Scientist: The surface this nanobody covers on the YtkA-like domain-containing protein is a patchwork: oily methionines and prolines lie beside a helix rich in glutamates, with a strand running through H137, T138 and M139 in the target numbering. Numbering here is sequential along each chain, not an antibody scheme.
Target sequence: MNGQVRWFMPFIILTLLIVGCSEQKQSQSGEMPEMIRVKLMVPDKVSIKKNVALQIQLTQGGQPVNDADHVQFQIWNEQDEPEAPSLEQGMMSSEELEAKGAITAKSAGEGLYEASYTFEQSGVYIVQVHVTAGAMHTMPRTKVTVEE
Starting nanobody: EVQLVESGGGLVQPGGSLRLSCAASGFTVSTYAMAWFRQAPGKEREGVSGINQREGSTYYADSVKGRFTISSDNAKNTVYLQMNSLRPEDTAVYYCARIKIRILEDGSGYSIGYWGKGTLVTVSS

Computed backbone of the complex, before any changes:
């Protein structure tokens, strides 16, 4: 005489293994160094005409990266154009980025890189950093709401 | 084994033309993003042109638009860079690369998975 089960729990449980996209092996295919990790430290909201710090923290394998080749910020109003495909954006040189108005950040030690910026008009802006270090170019981005 | 072998570099006068070749083995060029980079003496490596056949897109740096053309011959597993109207500023070692485009939660980027030894292009009178 067995006990009874009130109901079975519907089990969608064993479907979680898709998380392992096979690309973990990509970084270990010999020639590739460990990815540089970027922590964006940019305010979510700022006031118009106020000078703000744009900062990132770079690490690789848990260690600060002080010798990135270039760290540059691009800033545009989100209404001005769609995001370009990452290949096109990632292949721009530091000189092309500067010619398009990118702001060069300076190393402040401990993997910190920083620049100053003042938003002159209200709106929602995309802030995208370009980090070039050796064979890697990574372009994390965030939104900034600029209020009157 | 993945290999990329560049050829077609040389000395050319300003206004001249060269065609660079990138012969690939160990993978199919049509299934990857492929690119040309260059590095001039004392300068950082820079992107010149790229092709993503799966998406049907090409890229050209502003400095080479209208002068350079990237293409492929998939039957020969080879990518080309046709360089016309060459200038002294185009003098560099040119590298063919296989690129992995990365889509990350906090942004997008690329990494160079493989590149060749390069071919020297010298533009001088």
């Amino acid at each position: 005489m067995n006990g009874q089960v009130r109901w079975f729990m519907p089990f969608i449980i064993l479907t979680l293994l898709i998380v392992g996209c096979s690309e973990q092996k990509q970084s270990q295919s010999g020639e590739m160094p460990e990815m540089i990790r970027v922590k964006l430290m940019v305010p979510d909201k700022v006031s118009i005409k106020k000078n703000v710090a744009l900062q990132i923290q770079l690490t690789q394998g848990g260690q600060p990266v002080n010798d990135a080749d270039h760290v540059q910020f691009q800033i545009w109003n989100e209404q001005d154009e769609p995001e370009a495909p990452s290949l096109e954006q990632g292949m721009m040189s530091s000189e092309e980025l500067e010619a398009k108005g990118a702001i060069t950040a300076k190393s402040a030690g401990e993997g910190l890189y920083e620049a100053s910026y003042t938003f002159e008009q209200s709106g929602v802006y995309i802030v995208q950093v370009h980090v070039t270090a050796g064979a890697m170019h990574t372009m994390p981005r965030t939104k900034v709401t600029v209020e009157e | 084994e993945v290999q990329l072998v560049e050829s077609g570099g040389g000395l050319v006068q300003p206004g001249g033309s060269l065609r660079l070749s990138c012969a690939a083995s160990g993978f199919t060029v049509s299934t990857y993003a492929m690119a040309w980079f260059r590095q001039a003496p004392g300068k950082e490596r820079e992107g010149v042109s790229g092709i993503n056949q799966r998406e049907g897109s090409t890229y050209y740096a502003d400095s080479v638009k209208g002068r350079f053309t990237i293409s492929s011959d998939n039957a020969k597993n080879t990518v080309y860079l046709q360089m016309n109207s060459l200038r002294p500023e185009d003098t560099a070692v040119y590298y063919c690369a296989r690129i992995k485009i990365r889509i990350l939660e906090d942004g997008s980027g690329y990494s160079i998975g493989y590149w060749g030894k390069g071919t020297l292009v010298t533009v001088s009178s």
How does the starting design sit on that surface?

Colleague: Mostly through CDR3. The binder's Y110 lies against the target's G90 and H137, R102 against M35, and several CDR3 backbone hydrogen bonds run along the target strand. In CDR1, A35 meets M91; in CDR2, Y59 rests on E88 and M91. The binder's D62 pairs with the target's K100. All structures and effects here are computed, judged by a model's score for the interface, not measured.

Scientist: Take G109M and S111M together, both in CDR3. What do they do?

Colleague: The predicted effect is strongly positive, and this double substitution becomes the current lead. Before, G109 and S111 have only marginal contact with the target. Afterwards, M109 lies against P85, S86 and M139, and M111 against G90 and H137, each with a backbone-to-backbone hydrogen bond to the strand. The binder also resettles, losing the D62 salt bridge with K100. A likely reason is that two long, nonpolar side chains cover oily surface that glycine and serine leave bare. The two are not separated, so neither gets the credit alone.

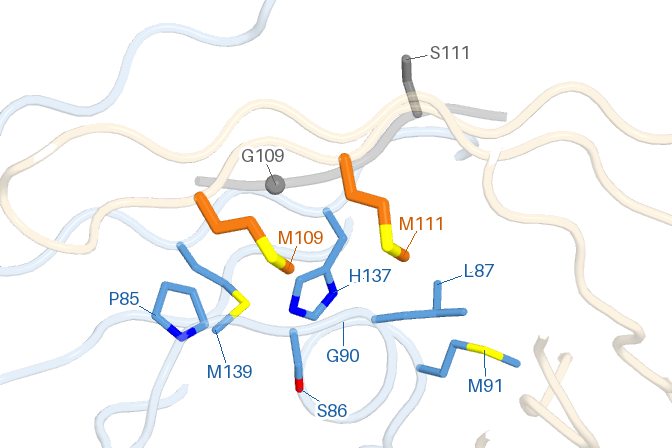
G109M and S111M with target residues P85, S86, L87, G90, M91, H137 and M139; the old side chains are gray, the new ones orange and the target's residues blue. Dashes in these pictures mark polar contacts in a single prediction; the discussion ignores those that don't recur across predictions.

Scientist: In CDR2, Y59F removes only a hydroxyl. Does the model notice?

Colleague: Predicted binding is essentially unchanged, so the current lead stays. Y59 rests on the target's E88 and M91, and F59 does the same. The hydroxyl makes no listed contact with the target, which probably explains why losing it costs nothing.

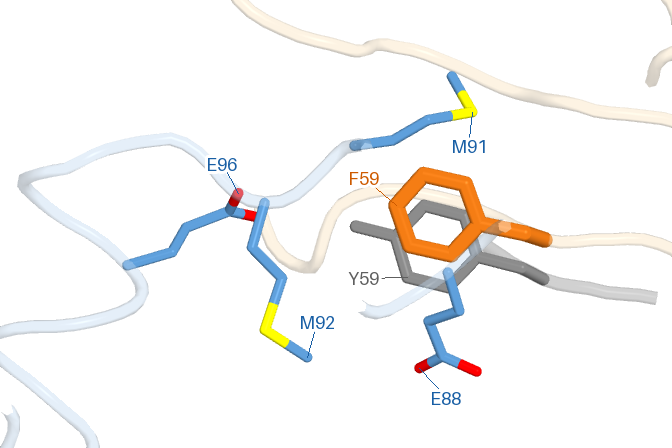
Y59F with target residues E88, M91, M92 and E96.

Scientist: And A35F, in CDR1, where the alanine faces the target's M91?

Colleague: It is heavily disfavored by the calculation, and the current lead is kept. A35 fits against M91, whereas with F35 the model no longer settles on a trustworthy placement, so there are no new contacts to read. The inference is one of size: a phenyl ring is probably too large for a place that alanine fills.

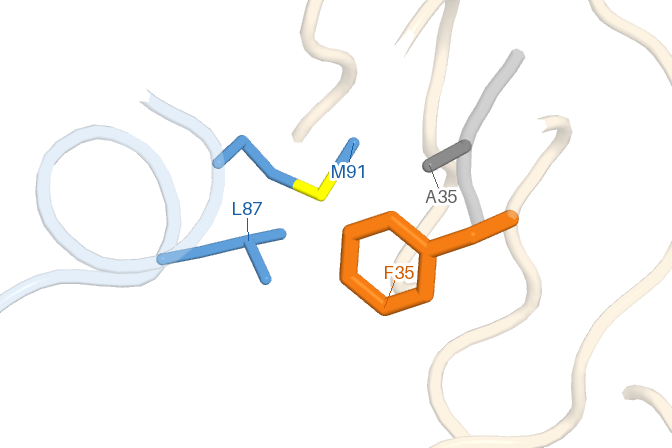
A35F with target residues L87 and M91.

Scientist: Near the end of CDR3, G113 bonds backbone to backbone with the target's A135. What about G113T?

Colleague: Predicted affinity rises, and G113T joins the current lead. T113 keeps that same backbone bond to A135, so the local contact doesn't explain the gain. The binder does shift: E44 now touches the target's S93 and S108 reaches P140, while I101 and I103 let go of L87 and P85. Which of these matters is unclear.

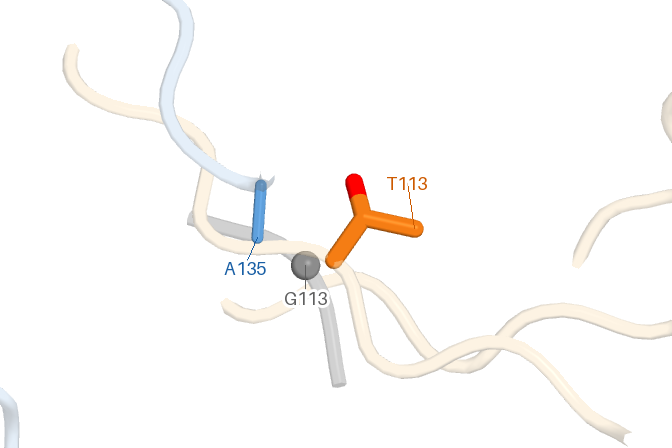
G113T with target residue A135.

Scientist: Staying at that position, how does T113P fare?

Colleague: Predicted binding is reduced, and the threonine stays. P113 still touches the target's A135, but the backbone hydrogen bond is gone. Proline lacks the backbone N-H that other residues carry, which plausibly accounts for the missing bond. The binder also moves, and E44 loses its contacts with S93 and S94.

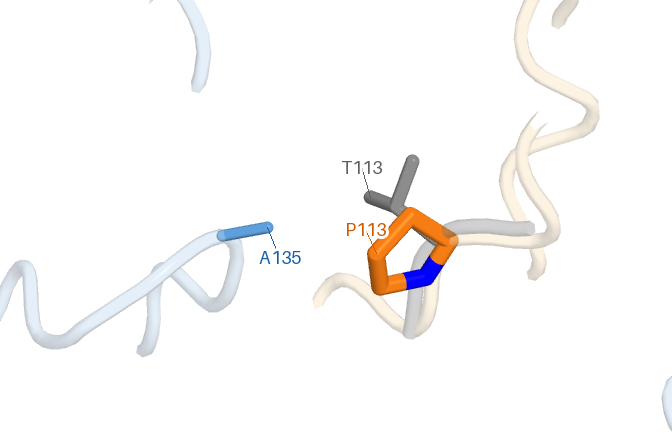
T113P with target residue A135, the old binder laid onto the new pose.

Scientist: Now a pair, Y59W in CDR2 with Y110I in CDR3. What happens?

Colleague: The predicted effect is negative, so neither is carried forward. W59 keeps the contacts with the target's E88 and M91 and even adds a hydrogen bond to E88. At 110, the tyrosine in the current lead touches M35, M136 and T138 and hydrogen-bonds to the backbone of I36; I110 touches only I18 and M35. An isoleucine side chain cannot hydrogen-bond, which may be part of the cost, though the pair doesn't isolate it.

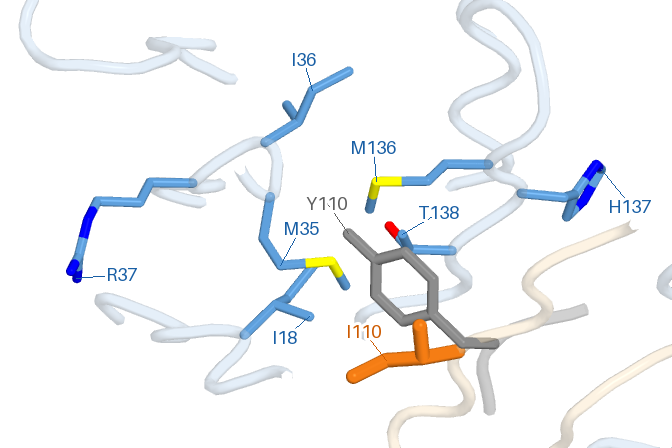
Y110I with target residues I18, M35, I36, R37, M136, H137 and T138.

Scientist: K100 of the binder, in CDR3, lies near the target's M32. What does K100T do?

Colleague: It is favored by the calculation, and the current lead now carries T100. The lysine makes only glancing contact with M32, while the threonine settles against it. Plausibly, a small uncharged side chain is more at ease beside nonpolar methionine than a charged one.

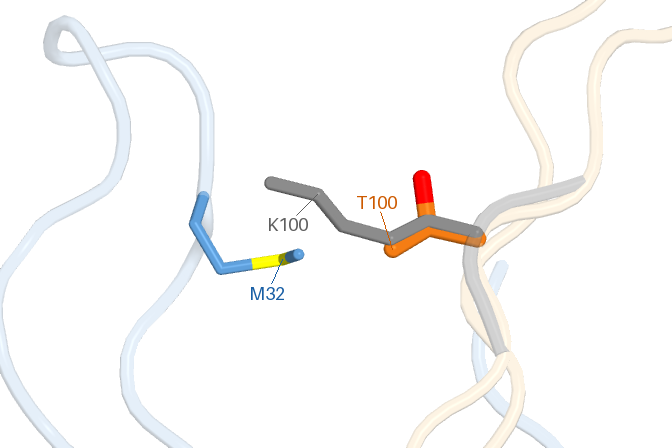
K100T with target residue M32, the old binder laid onto the new pose.

Scientist: Back at 110, Y110Q swaps the ring for a polar chain. Does that hold up?

Colleague: No, predicted affinity falls, and Y110 remains. Q110 still touches the target's M35 and T138, but contact with M136 and the hydrogen bond to the backbone of I36 are lost. The binder shifts too, with I99 leaving M91 and L104 leaving M35. Glutamine is polar, yet it forms no hydrogen bond here to make up for the lost one, which may be why it does worse.

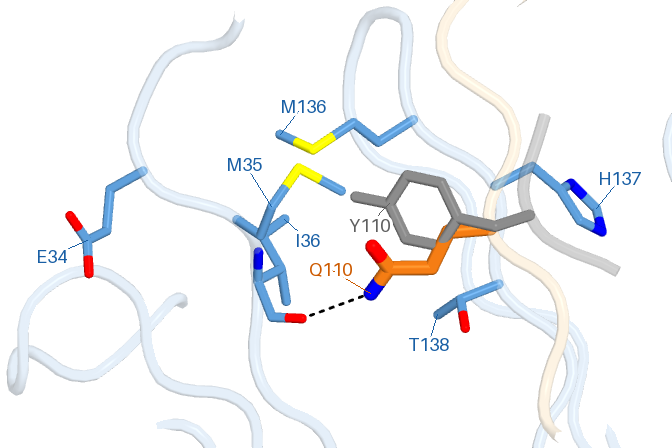
Y110Q with target residues E34, M35, I36, M136, H137 and T138.

Scientist: Consider M109A together with T113S, both in CDR3.

Colleague: Predicted binding is reduced, and the current lead stands. A109 keeps P85, M139 and the backbone-to-backbone bond to M139, but loses the target's S86 and a backbone hydrogen bond to T138. S113 keeps its backbone bond to A135. Elsewhere, the binder's I99, L104 and Y110 each give up a contact. Alanine's short side chain covers less surface than methionine, a probable contributor, but the pair can't show how much each substitution costs.

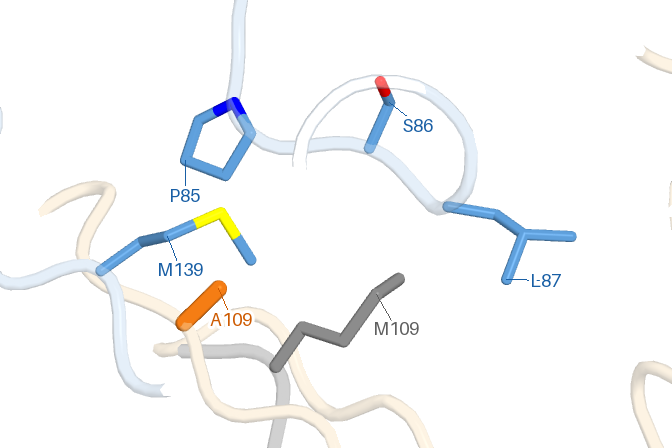
M109A with target residues P85, S86, L87 and M139.

Scientist: What if 113 becomes nonpolar, with T113V?

Colleague: The calculation disfavors it, so T113 is retained. V113 makes the same backbone bond to the target's A135, and the binder moves slightly out of its earlier placement. Valine is close to threonine in size but has no hydroxyl, so the loss hints that some polarity helps here, although no listed contact shows how.

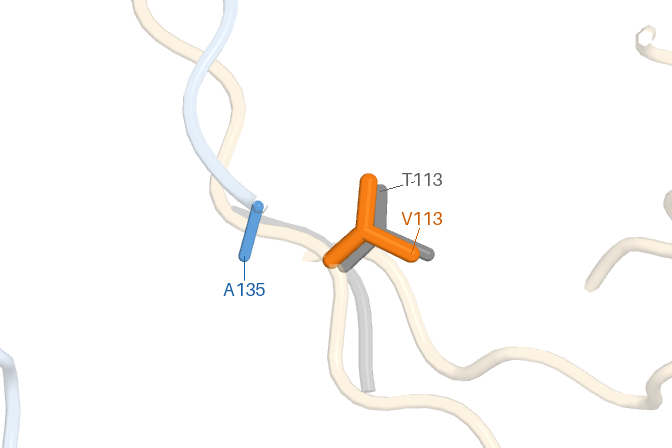
T113V with target residue A135.

Scientist: Next to M109 sits S108, which touches the target's P140. Pair S108F with I103M, and what follows?

Colleague: A large drop in predicted affinity, and the current lead is unchanged. Residue 103 has no steady contact with the target either way. F108 leaves P140 for P85, and M109 loses both P85 and S86 and turns to M35. It looks as though the bulky ring takes space that M109 was using, though I103M can't be ruled out as a contributor.

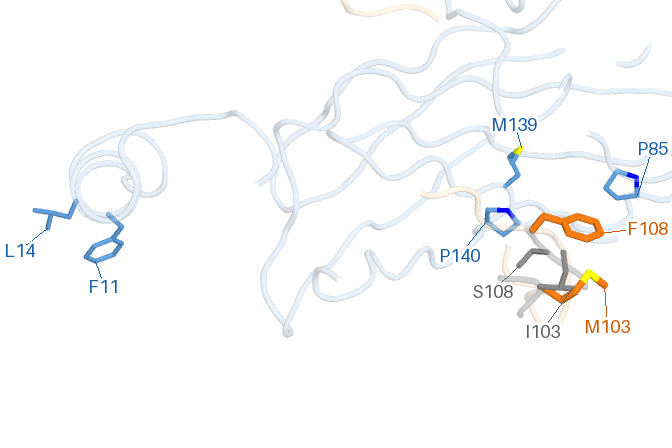
S108F and I103M with target residues F11, L14, P85, M139 and P140.

Scientist: Another pair: Y59N in CDR2 and Y110T in CDR3. How do they score?

Colleague: Predicted binding is improved, and both enter the current lead. N59 keeps the target's E88 but gives up M91. T110 loses M35, M136 and the bond to the backbone of I36, and instead touches T138 and hydrogen-bonds to it. The binder's I112 gains M35. A small side chain that can hydrogen-bond seems to suit T138, but the gain belongs to the pair.

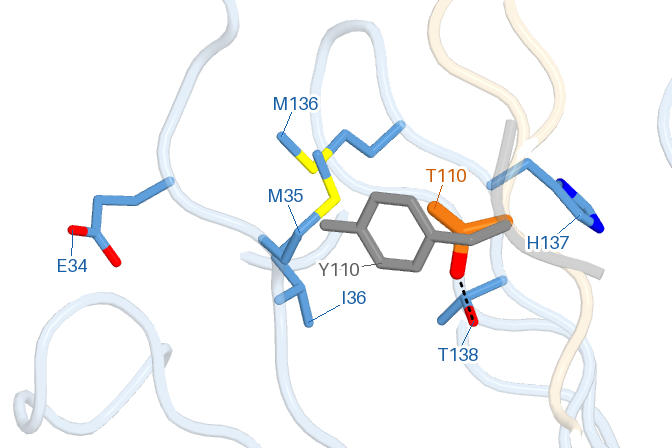
Y110T with target residues E34, M35, I36, M136, H137 and T138.

Scientist: From there, N59S with S108Y?

Colleague: The predicted effect is strongly negative, and N59 and S108 both stay. On paper little changes: S59 still rests on the target's E88, and Y108 on P140. The binder shifts, but the listed contacts don't explain so large a loss. Tyrosine's bulk at 108 is a reasonable suspect, not an isolated cause.

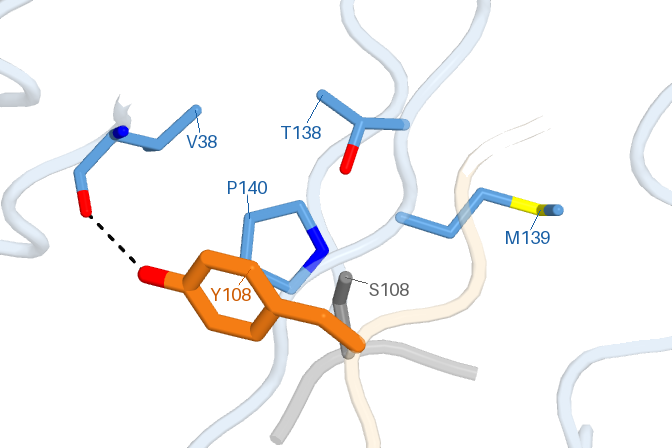
S108Y with target residues V38, T138, M139 and P140.

Scientist: L104, in CDR3, lies against the target's M35. And L104Y?

Colleague: Predicted affinity falls, so the leucine is kept. Y104 finds no steady contact with the target, and the binder moves. Leucine's compact, nonpolar side chain probably suits methionine better than a larger ring bearing a hydroxyl.

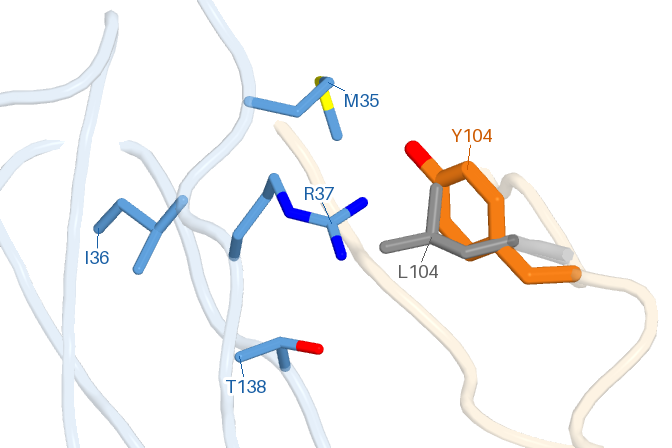
L104Y with target residues M35, I36, R37 and T138.

Scientist: And T100M, which puts a longer nonpolar chain near the target's M32?

Colleague: The calculation sees no real difference, and T100 stays. M100 still touches M32, and T110 picks up M35. Either uncharged side chain seems to serve, so extra length apparently buys nothing.

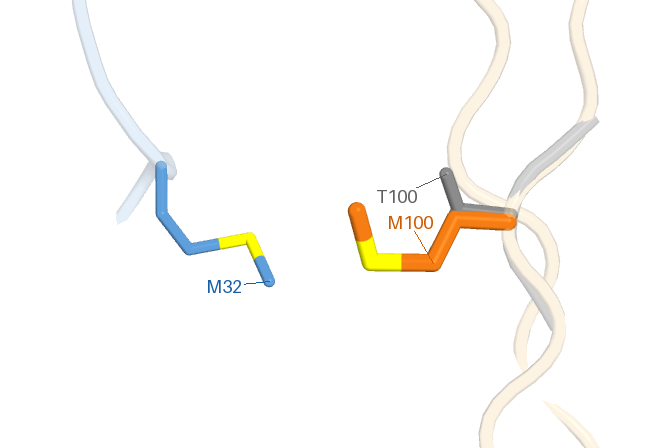
T100M with target residue M32.

Scientist: Which design leads overall, then?

Colleague: The one carrying Y59N, K100T, G109M, Y110T, S111M and G113T. It is predicted to bind far better than the start, and its modelled interface is confident. Whether it binds in reality is unknown.
Best design: EVQLVESGGGLVQPGGSLRLSCAASGFTVSTYAMAWFRQAPGKEREGVSGINQREGSTNYADSVKGRFTISSDNAKNTVYLQMNSLRPEDTAVYYCARITIRILEDGSMTMITYWGKGTLVTVSS

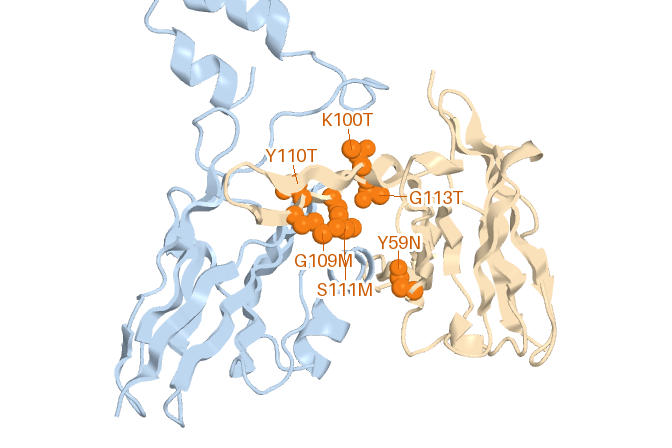
The whole final complex, with the target pale blue, the binder pale orange and the side chains that differ from the start as orange spheres.

Scientist: What does this target want from a binder?

Colleague: The predictions favor a CDR3 that lies along the target strand and covers its oily neighbors. They favor methionine at 109, against P85, S86 and M139, and at 111, against L87 and G90, though the two arrive together. Leucine at 104 suits M35, and a small or nonpolar uncharged residue at 100 suits M32. At 113, threonine does better than glycine, valine or proline; serine is tried only in a losing pair. At 110, threonine looks best, with a hydrogen bond to T138, but it arrives with N59.

Away from CDR3, keep alanine at 35, beside M91. Position 59 is more tolerant: tyrosine and phenylalanine score alike beside E88. The final model also pairs the binder's E105 with the target's R37, and D62 with K100, charge matches worth keeping.

What to avoid is bulk in tight places: phenylalanine at 35, and probably aromatic rings at 108, where both attempts lose heavily, though each comes with a second substitution. Proline at 113 also costs a backbone bond to A135.